Biochemist: The target is Crl, a sigma factor-binding protein from Enterobacterales: MTSSLNPTRGKLLKRFAQIGPYIREQQCQESQFFFDCLAVCVNKKVVPEKREFWGWWMKLERNNEQLIYHYQIGLFDKNGDWIHQNISKNDVAESINETLIRFHQFLKTAVSELEMTLIPDEKMNKFPLPIQP

The starting nanobody is: QLQLVESGGGLVQAGGSLRLSCTASGSAILMGWFRQGPGKEREFVAVIFGLSGSALYVDSVKGRFTISRDNAKNTLYLQMNSLKSEDTAVYYCAAYDFINSTWPPYWGKGTRVTVSS

This is the structural model for those sequences.
């Protein structure tokens, strides 16, 4: 008999870390989990500490056995802040979305193994990633 | 603005094969297939990227289904082999334009696949 009926925050953090290097524990809260991906470097000729990246972030909000996700695609700027920004280059957009879709697949598997449900945020419109629900 | 028209659905015996097609009125970066079985919500089946040709599949169809596209013809295909009764569904073509993260995908009207035992 498994004892996973009500996973602790620590168990969730441990499992989410196994997906890959996406979770940002310093930005997580008691019932919120934060992930991001710096998918494409804007300009590799800039010194590392001033580099910017096209990518995405995703936030999960826990409500009992549900994890409600919200994501945005954008720019991780040189100050370390996410800026919502539309992506105009097709190869950049493709790289961002491939990483995000793959992450969402792994996240859905992890959440299911923990006997929880992954649900899109209603405010995100009902046009989430192709892997919905 | 993007129009998607699916074809190739039909009745097939379990273990059989079908090939679905979807013709688009223009190009899209990401195209894919979803399906909706009786009494179920629409679910992801497969997606293919136009530039890289990379593909992702739902686990239940890996090894049995192959997604492909012909960019010159703006046509998306789904080759379905070793069909099972649980593959019975209306199959929908979808296309995404990723420039705005909040816009909806374009959907076709669907093509029905019935797998008899």
């Amino acid at each position: 008999m498994t004892s996973s009926l009500n996973p602790t925050r620590g168990k969730l953090l441990k499992r989410f870390a196994q997906i890959g290097p996406y979770i940002r524990e310093q930005q997580c809260q008691e019932s919120q989990f934060f992930f991001d991906c710096l998918a494409v470097c804007v300009n590799k000729k800039v010194v590392p500490e001033k580099r910017e990246f096209w990518g995405w972030w995703m936030k999960l909000e826990r409500n009992n056995e549900q994890l409600i996700y919200h994501y945005q695609i954008g720019l991780f700027d040189k100050n370390g802040d996410w800026i919502h920004q539309n992506i105009s280059k097709n190869d950049v957009a493709e790289s961002i979305n491939e990483t995000l879709i793959r992450f969402h697949q792994f996240l859905k598997t992890a959440v299911s193994e923990l006997e929880m449900t992954l649900i899109p945020d209603e405010k995100m419109n009902k046009f989430p990633l192709p892997i919905q629900p | 603005q993007l129009q998607l028209v699916e074809s190739g659905g039909g009745l097939v015996q379990a273990g059989g094969s079908l090939r679905l097609s979807c013709t688009a009125s223009g190009s899209a970066i990401l195209m894919g297939w979803f399906r909706q079985g009786p009494g179920k919500e629409r679910e992801f089946v497969a997606v293919i990227f136009g530039l890289s040709g990379s593909a992702l599949y739902v686990d239940s169809v890996k090894g049995r289904f192959t997604i492909s596209r012909d960019n010159a013809k703006n046509t998306l295909y789904l080759q379905m082999n070793s069909l099972k009764s649980e593959d019975t569904a209306v199959y929908y073509c979808a296309a995404y334009d990723f420039i705005n993260s909040t816009w909806p995908p374009y959907w076709g009207k669907g093509t029905r696949v019935t797998v008899s035992s």

Both are numbered sequentially, without an antibody scheme. How does the nanobody sit?

Structural biologist: All structures and binding effects here are computed predictions, not measurements. The binder lies along a target helix, with its I29, F49, L51, L56 and F98 against the stretch from N90 to R102. Binder F34, F44, Y96, P104 and P105 meet a target loop at F127, P130 and I131.

Biochemist: Call the best design so far the baseline. The first trial combines binder swaps S52→P, S54→D and Y96→L. The S52 backbone hydrogen-bonds to target E94, S54 bonds to target E98, and Y96 rests on target P130.

Structural biologist: Predicted binding is weaker, and no reliable pose emerges. Proline lacks a backbone NH, aspartate may repel target E98, and leucine removes an aromatic ring, but the effects can't be separated.

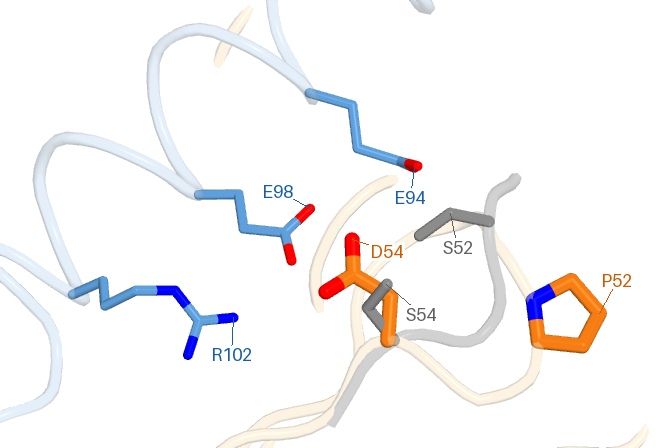
S54→D and S52→P laid onto the earlier pose near target E94, E98 and R102, with old side chains gray, new ones orange and target residues blue. Each close-up shows one of several predicted models, with close polar atoms joined by dashes; the text counts only contacts that most of the models share.

Biochemist: What about I29→L? The isoleucine touches target N90 and E94.

Structural biologist: That strengthens predicted binding and becomes the baseline. Leucine keeps only the N90 contact, while binder L30 reaches target P130 and binder Y96 bonds to that proline's backbone. A few other contacts drop away. Moving the side chain's branch outward may let the binder settle better.

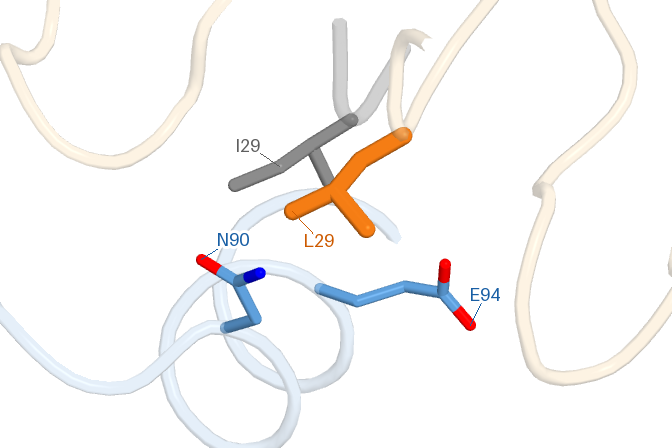
I29→L beside target N90 and E94.

Biochemist: And S54→H, where serine hydrogen-bonds to target E98?

Structural biologist: Predicted binding is about the same, so serine stays. Histidine keeps the bond and also leans on E98, without evident benefit in this design.

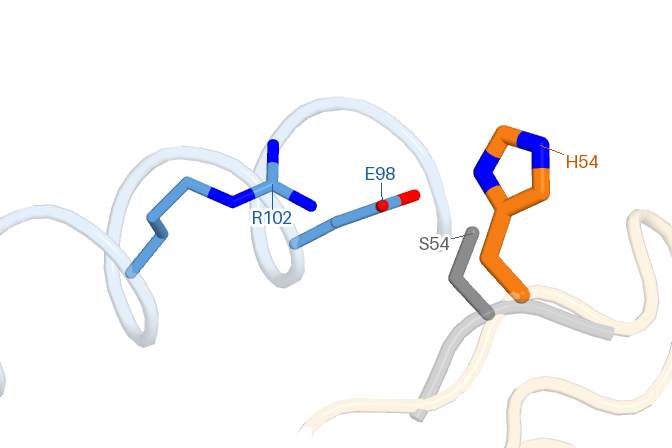
S54→H with target E98 and R102.

Biochemist: Binder F98 lies against target A93, E94 and N97. What does F98→R do?

Structural biologist: It makes predicted binding much weaker, and the binder can't be placed with confidence. This part of the helix probably suits a flat, nonpolar ring better than a flexible, charged chain.

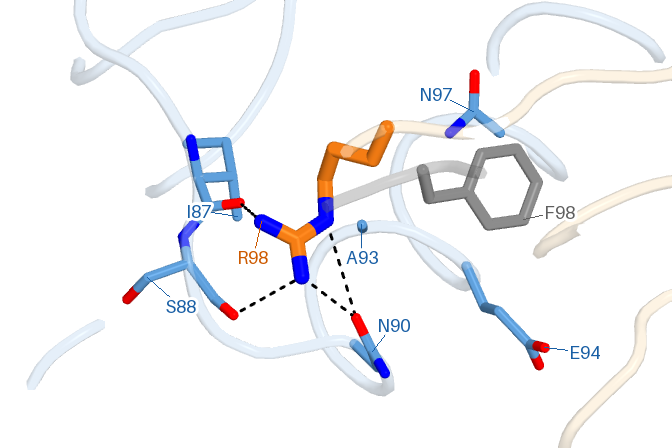
F98→R near target I87, S88, N90, A93, E94 and N97.

Biochemist: Binder F49 covers target E94, E98 and I101. How does F49→H fare?

Structural biologist: Predicted binding weakens. The binder adopts a different pose, with the histidine against target F127. A smaller, more polar ring may be unable to hold the original position.

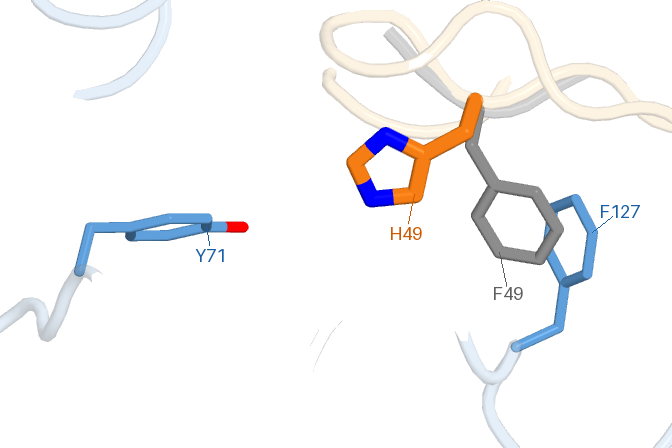
F49→H near target Y71 and F127, with the old binder laid onto the new pose.

Biochemist: And F49→K, beside those same glutamates?

Structural biologist: Predicted binding is far weaker, with no dependable pose. Both swaps suggest that this site needs nonpolar packing against target I101 and the glutamates' carbon stems, which an opposite charge doesn't replace.

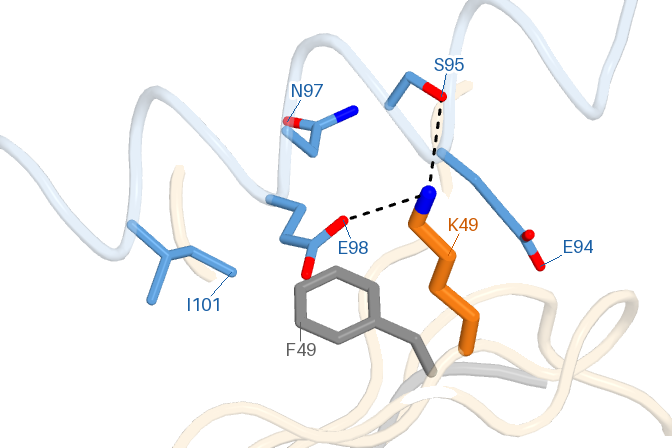
F49→K among target E94, S95, N97, E98 and I101.

Biochemist: What happens with I99→Q? That isoleucine touches target N90.

Structural biologist: Predicted binding is essentially unchanged, and the baseline stands. Glutamine finds no lasting partner, while binder F34 picks up target I131. The isoleucine's contact seems dispensable.

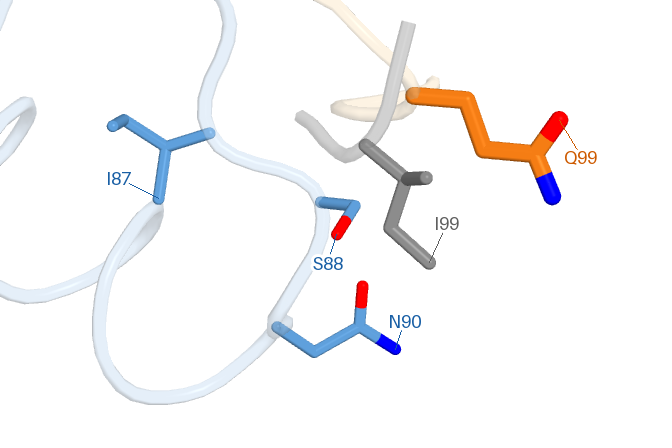
I99→Q near target I87, S88 and N90.

Biochemist: Binder L51 sits against target N90, D91 and E94, with a backbone bond to E94. What about L51→R?

Structural biologist: Much weaker binding is predicted. Arginine keeps D91, E94 and the backbone bond but leaves N90. Binder Y96 also loses its bond to target P130, and binder F98 loses target E94. The longer, charged chain may disturb the seating despite its acidic neighbours.

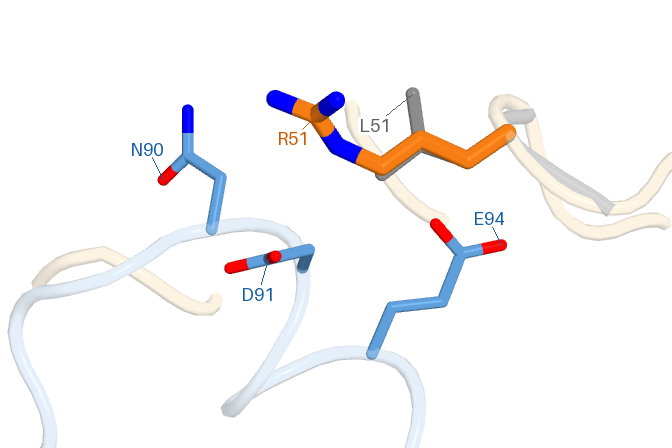
L51→R against target N90, D91 and E94.

Biochemist: The next trial combines L29→K, T102→Q and P104→Y. The leucine touches target N90, and the other two have no consistent contact in this baseline.

Structural biologist: Together they give stronger predicted binding, and all three carry forward. The lysine hydrogen-bonds to target N90, the glutamine rests on target F127, and the tyrosine has no steady partner. Binder F34 and V47 also reach target I131. Better coverage of the loop may help, but no single swap can take the credit.

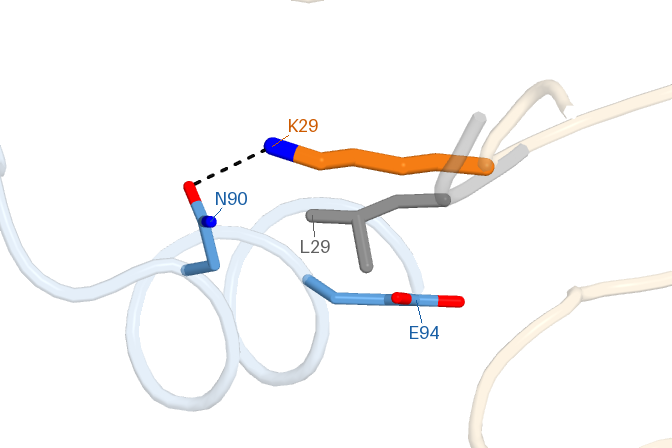
L29→K beside target N90 and E94.

Biochemist: Binder L56 now touches target I101, R102 and Q105. What does L56→Y do?

Structural biologist: Predicted binding becomes far weaker. Tyrosine loses R102, binder W103 loses target I101, and binder S101 trades its bond to target N86 for the neighbouring I87 backbone. The ring is probably too bulky for this spot.

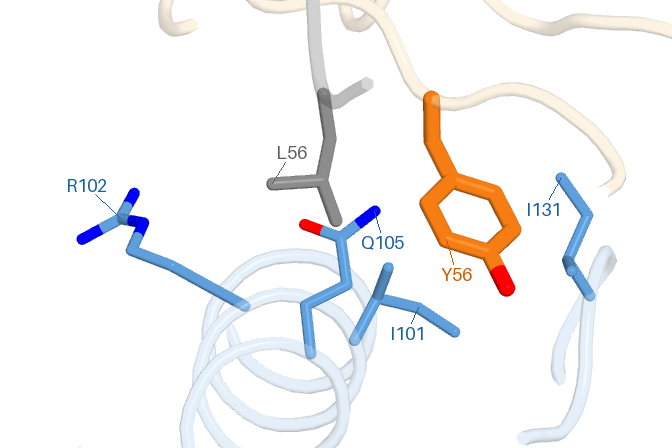
L56→Y with target I101, R102, Q105 and I131.

Biochemist: And Y96→F? The tyrosine rests on target P130 and hydrogen-bonds to its backbone.

Structural biologist: The prediction is weaker binding. The ring still meets P130, but the bond is gone, as is the one from binder K29 to target N90. The hydroxyl likely helps fasten the target loop.

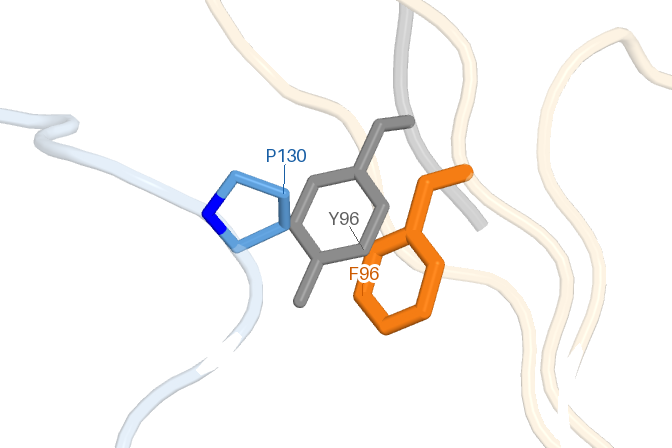
Y96→F against target P130.

Biochemist: Binder S101 hydrogen-bonds to target N86. How about S101→D?

Structural biologist: Predicted binding is weaker. Aspartate touches N86 and bonds to the backbone of target I87 and S88, while binder K29 loses its bond to target N90. The new bonds may not repay the cost of stripping water from a charged group.

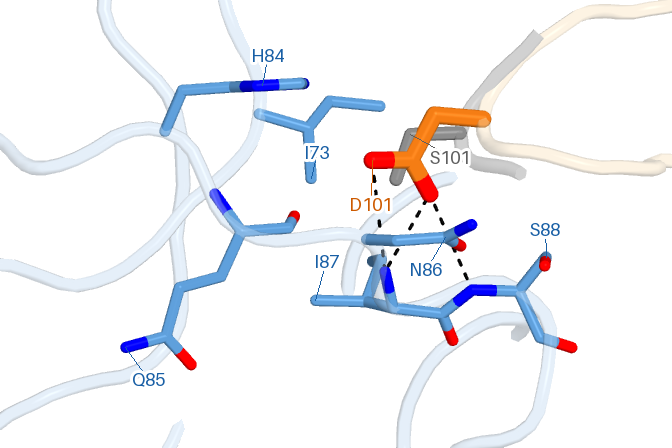
S101→D among target I73, H84, Q85, N86, I87 and S88.

Biochemist: What does S54→H do on this baseline, where serine bonds to target E98 and R102?

Structural biologist: Here predicted binding is stronger, so histidine joins the baseline. It bonds to and lies against E98. Binder S52 exchanges a bond to target E98 for a backbone bond to target E94, and binder F34 and R42 reach target P133. The histidine's own contacts match those in its earlier, neutral trial, so the benefit seems to depend on the surrounding design.

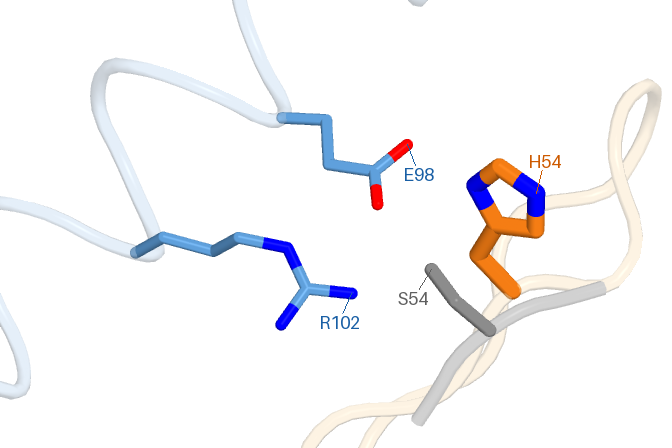
S54→H beside target E98 and R102.

Biochemist: And L51→R now? Leucine still touches target N90, D91 and E94.

Structural biologist: It weakens predicted binding, though less sharply than before. Arginine keeps those contacts and the backbone bond, but binder F34 and R42 leave target P133, and binder S52 loses a bond to target E94. Again the cost may lie in the overall seating.

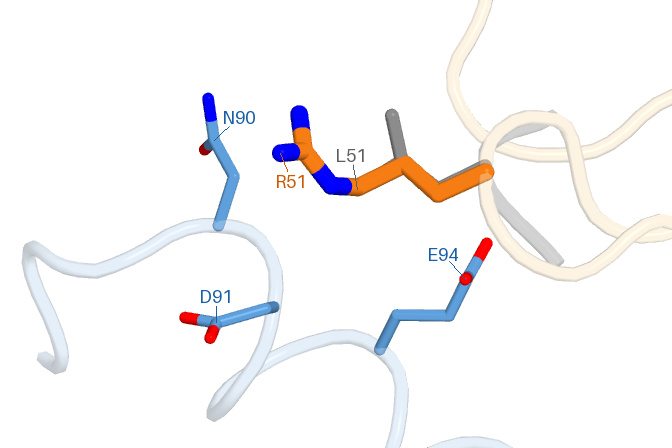
L51→R with target N90, D91 and E94.

Biochemist: Suppose L51→R comes with L56→Y and S101→N. Binder L51 sits as before, L56 touches target I101 and R102, and S101 bonds to target N86.

Structural biologist: That combination is predicted to bind much more weakly. Arginine keeps leucine's contacts, tyrosine shifts from target I101 to E98, and asparagine bonds to the backbone of target I73, Q85 and I87. Binder G50 loses target E94, and binder P105 loses target F127. Both leucine swaps were unfavorable alone and plausibly contribute, while asparagine's own effect is unknown.

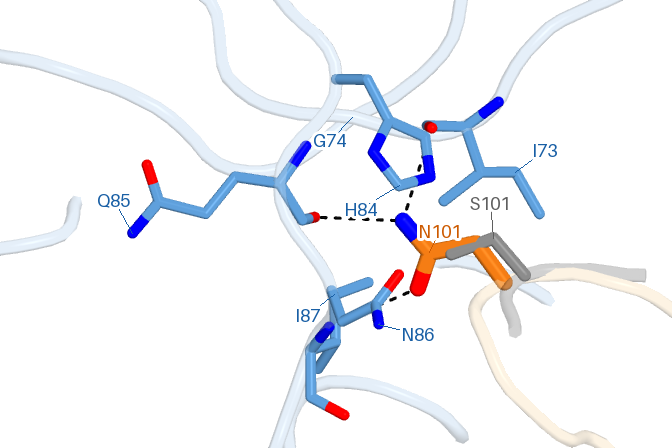
S101→N among target I73, G74, H84, Q85, N86 and I87.

Biochemist: Binder K29 now only grazes target N90 and E94. What about K29→T?

Structural biologist: Predicted binding is far weaker. Threonine just brushes E94, binder F34 and R42 lose target P133, and binder N100 loses its bond to target N86. The local contacts don't explain so large a drop. Threonine branches next to the backbone like the original isoleucine, which may suit this binder loop poorly.

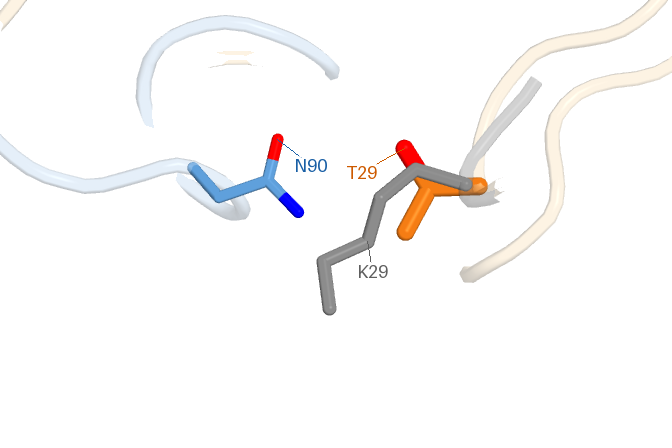
K29→T near target N90, with the old binder laid onto the new pose.

Biochemist: Which design comes out best overall?

Structural biologist: The one carrying I29→K, S54→H, T102→Q and P104→Y. Its predicted binding is much stronger than the starting design's, and its interface is modelled with confidence. Its sequence is: QLQLVESGGGLVQAGGSLRLSCTASGSAKLMGWFRQGPGKEREFVAVIFGLSGHALYVDSVKGRFTISRDNAKNTLYLQMNSLKSEDTAVYYCAAYDFINSQWYPYWGKGTRVTVSS

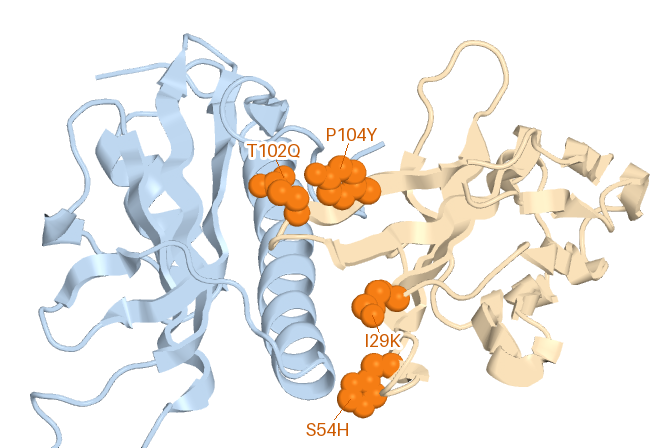
The final complex, with the target pale blue, the binder pale orange and side chains that differ from the start as orange spheres.

Biochemist: So what does this target want from a binder?

Structural biologist: Along the helix, the predictions favor nonpolar packing: phenylalanine at binder positions 49 and 98, and leucine at 51 and 56. Hydrogen bonds run from the binder backbone at 50 to 52 to target E94, and from binder 54 to target E98, where histidine helps in some contexts.

On the target loop, they favor binder Y96, with both ring and hydroxyl meeting target P130. Binder F34, F44 and V47 cover target I131, and binder W103 bridges helix and loop, though no trial tests these. Serine is preferred to aspartate at binder 101, and at 29 leucine beats isoleucine and lysine beats threonine.

The predictions disfavor positive charges at binder 49, 51 and 98, however acidic the helix looks, and a bulky ring at 56. Extra hydrogen bonds alone don't ensure stronger predicted binding, so each swap is best judged across the whole interface.